The binder covered a surface of a bacterial RNA methyltransferase made mostly of strands and loops, where aromatic and aliphatic side chains lay among charged ones.

Target sequence: MAFDEGLAERIRDVLVKTPRITERRMFGGVAFLSDGHMFVGLIGDVLMARVGPEYYAAALERKYVREMDFTGKPMKGYVYVDPAGIAGDEELEEWVMRCRAFVKTLPPKHENEPVPKIRKAKRAKARSTAR

Starting binder, a helical miniprotein of 94 residues: DEEAEEEADAIFDNPTDEDDFVLADLIFLVMMSPPRMWRARVRRLQRAFERYVAQGHFEALSGRGARRRARRFFRVVMRRVLRRLRRLLRAARR

Structure prediction before any mutation:
Amino acid sequence: MAFDEGLAERIRDVLVKTPRITERRMFGGVAFLSDGHMFVGLIGDVLMARVGPEYYAAALERKYVREMDFTGKPMKGYVYVDPAGIAGDEELEEWVMRCRAFVKTLPPKHENEPVPKIRKAKRAKARSTAR
Amino acid sequence: DEEAEEEADAIFDNPTDEDDFVLADLIFLVMMSPPRMWRARVRRLQRAFERYVAQGHFEALSGRGARRRARRFFRVVMRRVLRRLRRLLRAARR
């Protein structure tokens, strides 16, 4: 499965001045992370958006938004946004920046906490085709 | 055993908000590996998760025997997650 490279570039443009963003390829797509927290991603031409538990109900009322339930249950705080919902640059920016703002509210996790660590030094060096 | 599997599934299906964030991160960390590496990634993440739970950071598993319960929980849940991911892989014409 592949992701829309043009959409990925649009997301990169939104984030061009945002510090501490990393990209990681994942199954069927790409994920964007802020300080190690995934906040948006792409599977094909569909946006994955981590809006958080407080905005979740409101997000689902928006057009072109649907539950993210690929694990067999709805993932509270996560939605898919179909292509029509991110066709405009302003709408894409709003989704991207909203989701980043949410993950910035998460409690700080330091490297010595037992959160699974994907960002050991060699992993960080192995990923960056940031354009 | 069946009781451990049912308990693990109940926690996975209805976690607290804090535990749900951890579960989501674990799932996406697996997805950030190529499919051929998913099992190896899960094994590596298991050790980190056991430490995380042993420190009292995963509410549903905190308390007595936390590391052993975390190992059982993680194994059961990640088997379920991998089954779902492999199904999606087949649908995507791997």

The binder's second helix lay across target Met26, Met38, Phe70 and Tyr78, its third reached target Phe27, Pro114 and Val115, and its fourth met the target loops carrying Phe27 and Phe70. Every structure and outcome here came from a model's prediction, and none from experiment. Each mutant of the binder was made from, and compared with, the reference, meaning the best design up to that point.

## Mutant 1: positions 21 and 84

Tyrosine in place of Phe21 came with leucine in place of Arg84. Phe21 had rested on target Pro53, Phe102 and Leu106, and Arg84 on target Thr71. Where these mutations were made, predicted affinity was roughly preserved, and the starting design remained the reference. In a shifted pose, Tyr21 met target Arg50, Pro53 and Phe102, and Leu84 met target Phe70, apparently trading one packing arrangement for a comparable one.

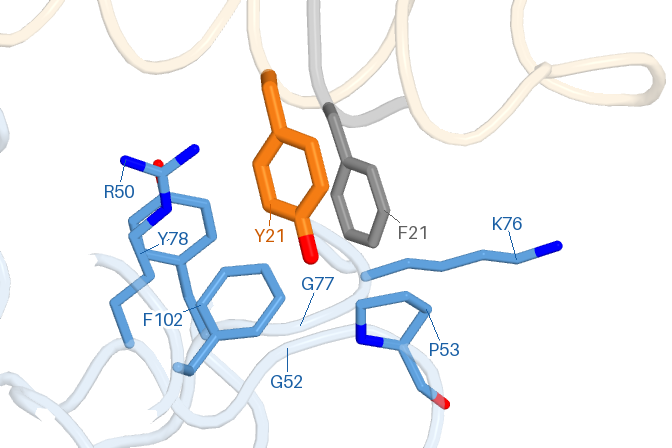
Tyrosine (orange) in place of Phe21 (gray), with target Arg50, Pro53, Tyr78 and Phe102 (blue). Dashes in these pictures mark polar contacts in a single prediction; only those that persist from model to model count as bonds in the text.

## Mutant 2: positions 13 and 32

Glutamine stood in place of Asp13, which had grazed target Lys73, and aspartate in place of Met32, which had contacted target Arg24, Met26 and Leu33. For predicted binding, the pair was detrimental and was dropped. The binder could not be placed reliably, so a penalty for putting charge against nonpolar residues was only a plausible explanation.

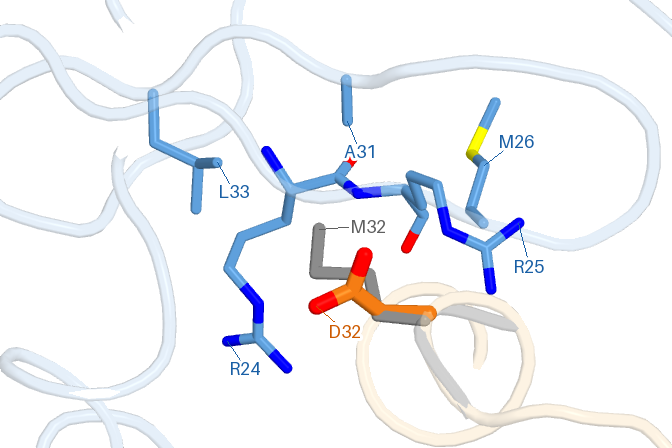
Aspartate in place of Met32, overlaid on the earlier pose, with target Arg24, Met26 and Leu33.

## Mutant 3: positions 17 and 89

This mutant had threonine in place of Asp17, the salt-bridge partner of target Lys76, and methionine in place of Leu89, a neighbor of target Phe27. With both, the binder likely ranked alongside the reference, which was retained. The pose shifted, Thr17 only brushed target Pro53, and Met89 stayed on target Phe27. New packing of binder Leu29 on target Pro114 may have offset the lost bridge.

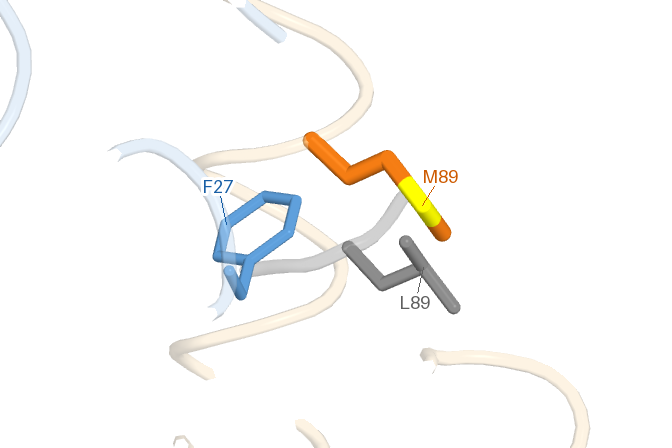
Methionine in place of Leu89, with target Phe27.

## Mutant 4: positions 45 and 52

Tyrosine went in place of Leu45, which had no stable target contact, and asparagine in place of Tyr52, which had covered target Pro114 and Val115. The prediction flagged this pair as probably indistinguishable from the reference, and neither was kept. Tyr45 skimmed target Asn112 and Pro114, and Asn52 target Val115, suggesting that the ring at 52 was dispensable in this combination.

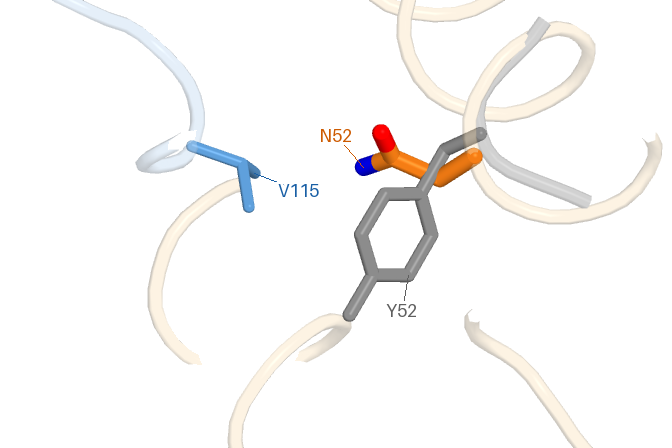
Asparagine in place of Tyr52, with target Val115 and the old binder overlaid on the new pose.

## Mutant 5: position 92

Valine was put in place of Ala92, which had scarcely reached target Met1. The model suggested that this did not appreciably affect recognition of the target, so alanine stayed. Val92 made only glancing contact with target Ala2 and Ile43, probably too peripheral for extra bulk to matter.

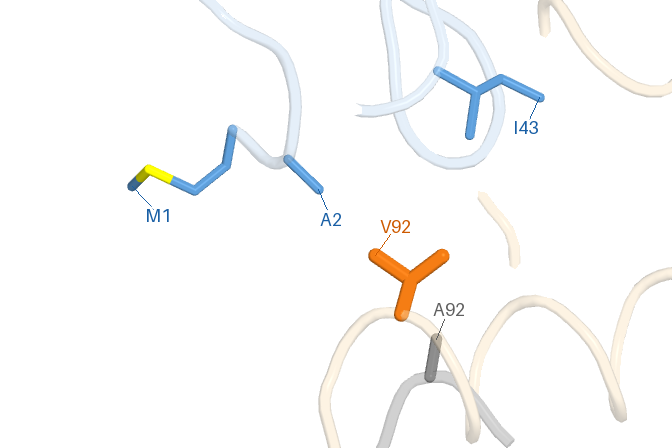
Valine in place of Ala92, with target Met1, Ala2 and Ile43.

## Mutant 6: position 20

Threonine went in place of Asp20, a second-helix residue in faint contact with target Lys76. Where this mutation was made, predicted affinity climbed, and the mutant became the reference. Thr20 settled against target Tyr78, whose ring presumably suited a neutral, methyl-bearing side chain better than a strongly hydrated carboxylate. Binder Asp9, Asp17 and Pro35 gained packing on target Lys73, Pro53 and Phe27 respectively, while binder Asp25 lost its bridge to target Arg50.

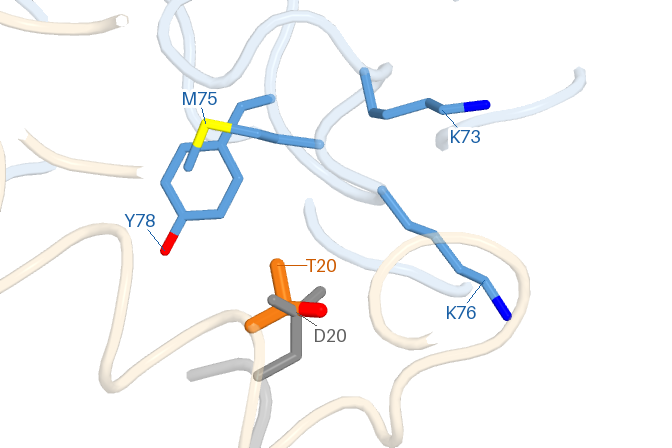
Threonine in place of Asp20, with target Lys73, Met75, Lys76 and Tyr78.

## Mutant 7: positions 17 and 85

Glutamate in place of Asp17 accompanied valine in place of Leu85. Asp17 had touched target Pro53 and bridged to Lys76, while Leu85 had spanned target Phe27 and Phe70. For modelled binding, the combination was detrimental and was set aside. Glu17 touched the same partners without the salt bridge, and the shorter Val85 reached only target Phe27. Either loss could have been responsible.

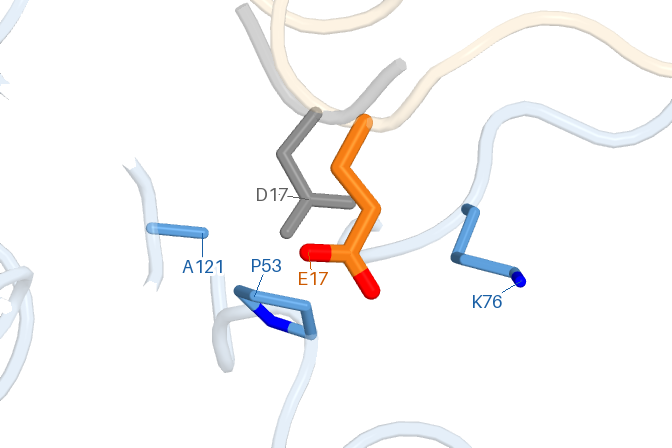
Glutamate in place of Asp17, with target Pro53 and Lys76.

## Mutant 8: positions 57 and 84

Glycine stood in place of His57, a loop residue without lasting target contact, and lysine in place of Arg84, which had lain against target Asp69 and Phe70 and hydrogen-bonded to the Asp69 backbone. With these, the binder was predicted to rank far above the reference, and replaced it. Lys84 formed a salt bridge with target Asp69 and still touched Phe70, while Gly57 grazed target Ile118 and Lys122. Charge pairing or a more permissive loop could have helped, but neither was tested alone.

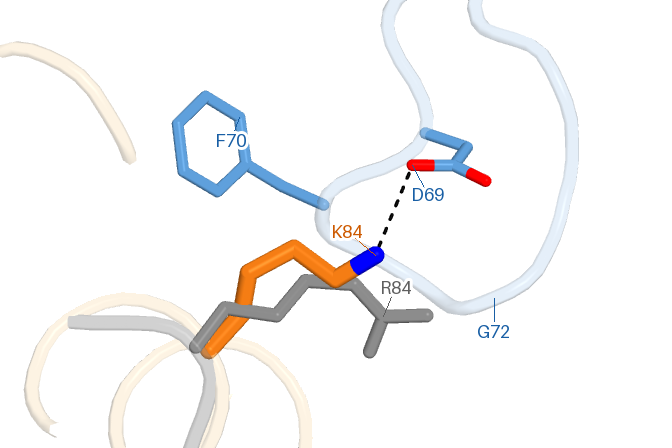
Lysine in place of Arg84, with target Asp69, Phe70 and Gly72.

## Mutant 9: positions 18 and 49

Isoleucine went in place of Glu18, which had no consistent target partner, and valine in place of Phe49, which had brushed target Val115. The prediction flagged the pair as probably far looser than the reference, and it was discarded. The binder sat differently, with Ile18 on target Met26 and Leu33 and Val49 just reaching target Phe27. A new nonpolar patch, or altered packing between the binder's helices, may have disfavored the earlier arrangement.

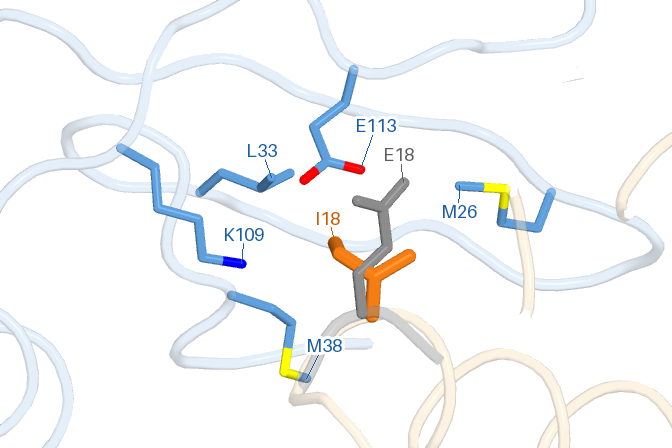
Isoleucine in place of Glu18, with target Met26, Leu33 and Met38 and the old binder overlaid on the new pose.

## Mutant 10: positions 12 and 84

Arginine in place of Phe12 came with leucine in place of Lys84. Phe12 had leaned on target Thr71 and Lys73, and Lys84 had engaged target Asp69 and Phe70. The model suggested that the pair greatly hindered recognition, so the reference stood. Arg12 hardly touched the like-charged target Lys73, and Leu84 kept target Phe70 but lost the salt bridge. Leucine at 84 had been tolerated in mutant 1, although there it displaced no such bridge.

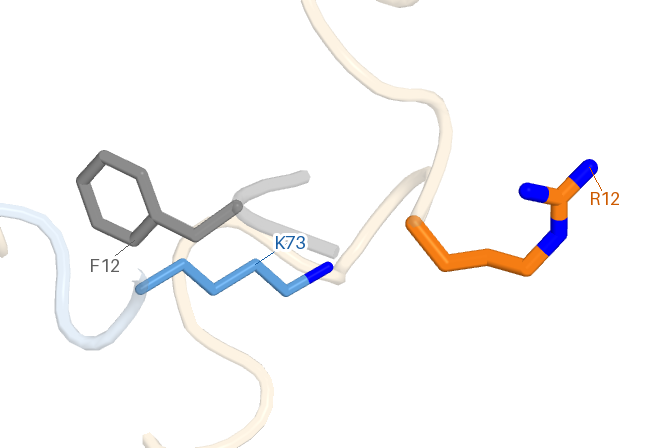
Arginine in place of Phe12, with target Lys73 and the old binder overlaid on the new pose.

## Mutant 11: positions 81 and 88

The fourth helix received alanine in place of Val81 and methionine in place of Leu88; the old residues had touched target Phe70 and Phe27 respectively. Where these mutations were made, computed affinity rose, and both were carried forward. Ala81 lay against target Phe70 with a hydrogen bond between their backbones, and Met88 reached target Ile43, Val46, Phe70 and Tyr80. The smaller residue may have let the helix approach while the flexible one fitted a nonpolar patch.

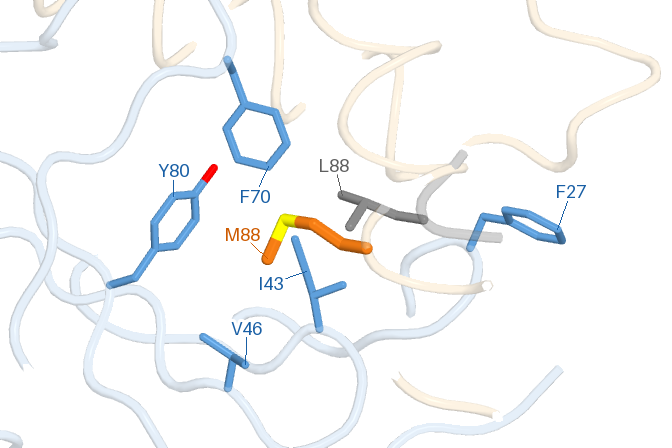
Methionine in place of Leu88, with target Phe27, Ile43, Val46, Phe70 and Tyr80.

## Mutant 12: positions 17 and 35

Glutamate in place of Asp17 was paired with leucine in place of Pro35. Asp17 had engaged target Pro53 and Lys76, and Pro35 target Phe27. For predicted binding, this was strongly detrimental, and neither mutation was kept. Neither new residue held a stable target contact. Glutamate again failed to bridge, and removing proline may also have disturbed the start of the third helix.

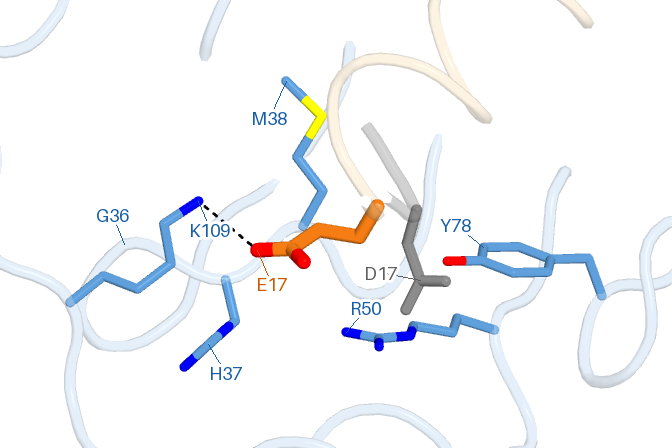
Glutamate in place of Asp17, with target Met38, Arg50 and Tyr78 and the old binder overlaid on the new pose.

## Mutant 13: position 24

Glycine was put in place of Ala24, which had sat against target Tyr78. With this alone, the binder likely ranked far below the reference, so alanine stayed. Gly24 only skimmed target Met75 and Tyr78, and contacts elsewhere rearranged. Losing the methyl group probably left a gap and made the helix less stable.

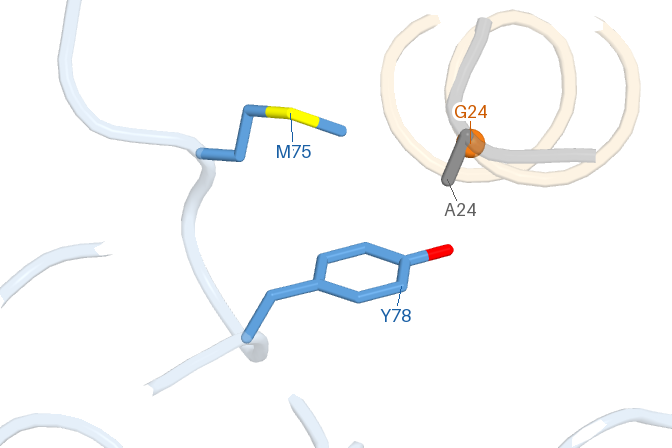
Glycine in place of Ala24, with target Met75 and Tyr78.

## Mutant 14: position 55

Glutamate went in place of Gln55, which had rested on target Ile118. The prediction flagged it as probably indistinguishable from the reference, which was retained. Glu55 lightly touched target Ile118, Arg123 and Arg127 without forming a salt bridge, so its charge presumably remained mostly in water.

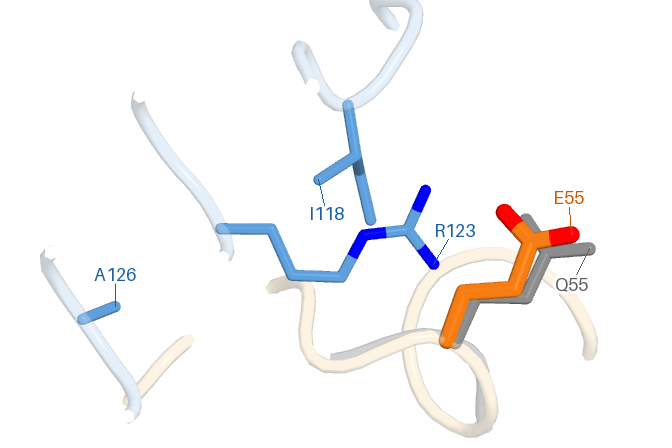
Glutamate in place of Gln55, with target Ile118, Arg123 and Ala126.

## Mutant 15: positions 48 and 88

Methionine stood in place of Ala48, a neighbor of target Pro114, and phenylalanine in place of Met88, which had contacted target Ile43, Val46, Phe70 and Tyr80. The model suggested that the pair hindered recognition, and it was dropped. Met48 kept target Pro114, but Phe88 retained only target Ile43 and Val46. A rigid ring may have followed this patch less well than methionine, though Met48 could also have contributed.

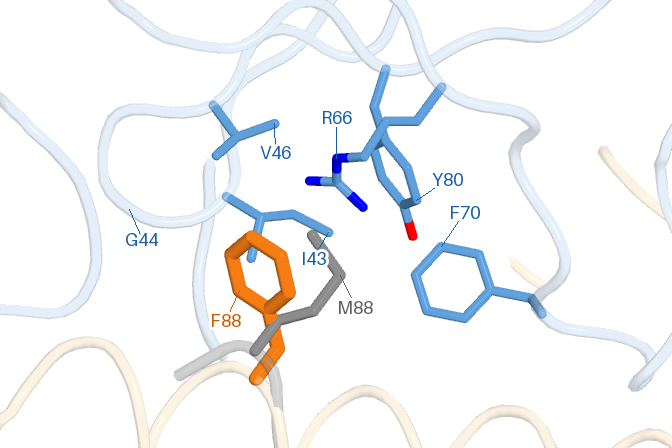
Phenylalanine in place of Met88, with target Ile43, Val46, Phe70 and Tyr80.

## Mutant 16: positions 32 and 84

Tyrosine in place of Met32 accompanied arginine in place of Lys84. Met32 had touched target Arg24 and Met26; Lys84 had bridged to target Asp69 and lain against Phe70 and Tyr80, near the like-charged Arg66. Where these mutations were made, predicted affinity slipped, and the reference stood. In a different pose, Tyr32 met target Met1, while Arg84 kept the bridge and hydrogen-bonded to the target backbone at Asp69 and Phe70. That hinted at a poor fit for tyrosine, without isolating it.

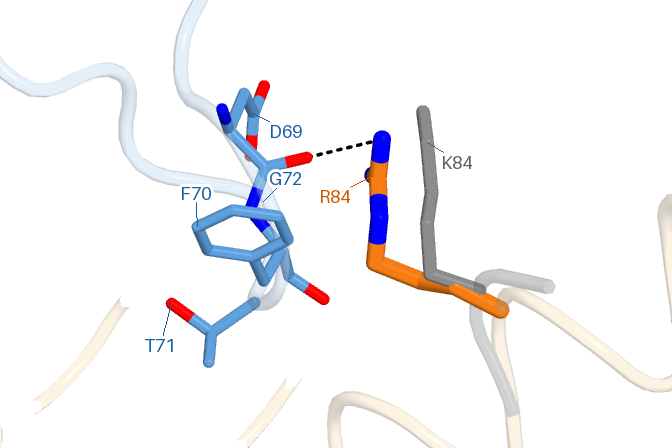
Arginine in place of Lys84, with target Asp69, Phe70 and Thr71 and the old binder overlaid on the new pose.

## Mutant 17: position 9

Alanine went in place of Asp9, a first-helix residue lying against target Lys73. For computed binding, this was detrimental, and aspartate stayed. Ala9 scarcely reached the lysine, so it probably gave up packing and some general charge attraction.

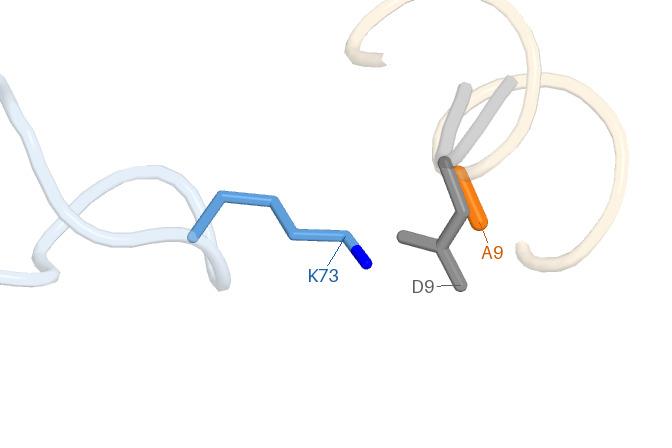
Alanine in place of Asp9, with target Lys73.

## The design and its target

The best design overall was mutant 11, predicted to rank far above the start. It carried Thr20, Gly57, Ala81, Lys84 and Met88.

Final sequence: DEEAEEEADAIFDNPTDEDTFVLADLIFLVMMSPPRMWRARVRRLQRAFERYVAQGGFEALSGRGARRRARRFFRVVMRRALRKLRRMLRAARR

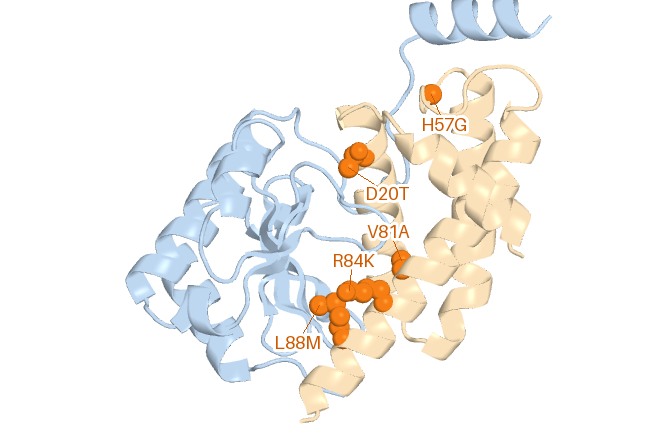
The final complex, with the target pale blue, the binder pale orange and side chains that differ from the start as orange spheres.

The predictions favored a largely nonpolar face on the binder's second helix. The clearest evidence, from single mutations, was for small, methyl-bearing residues against target Tyr78: threonine at 20 and alanine at 24. Around them, binder Phe21 and Phe28 supplied aromatic packing, Met31 and Met32 covered target Met26, and binder Pro35 and Trp38 met target Phe27. On the fourth helix, paired mutations favored a small residue at 81 beside target Phe70, lysine at 84 for target Asp69, and flexible methionine at 88 for target Ile43, Val46 and Tyr80.

At the edge, the favored design kept binder Asp9 and Phe12 by target Lys73, and binder Asp17 by target Lys76, whereas positions 52, 55 and 92 tolerated the changes tried. The predictions argued directly against glycine at 24 and alanine at 9. Less certainly, because these came in pairs, they disfavored arginine at 12, glutamate at 17, aspartate or tyrosine at 32, leucine at 35, valine at 85, phenylalanine at 88, and isoleucine at 18 with valine at 49.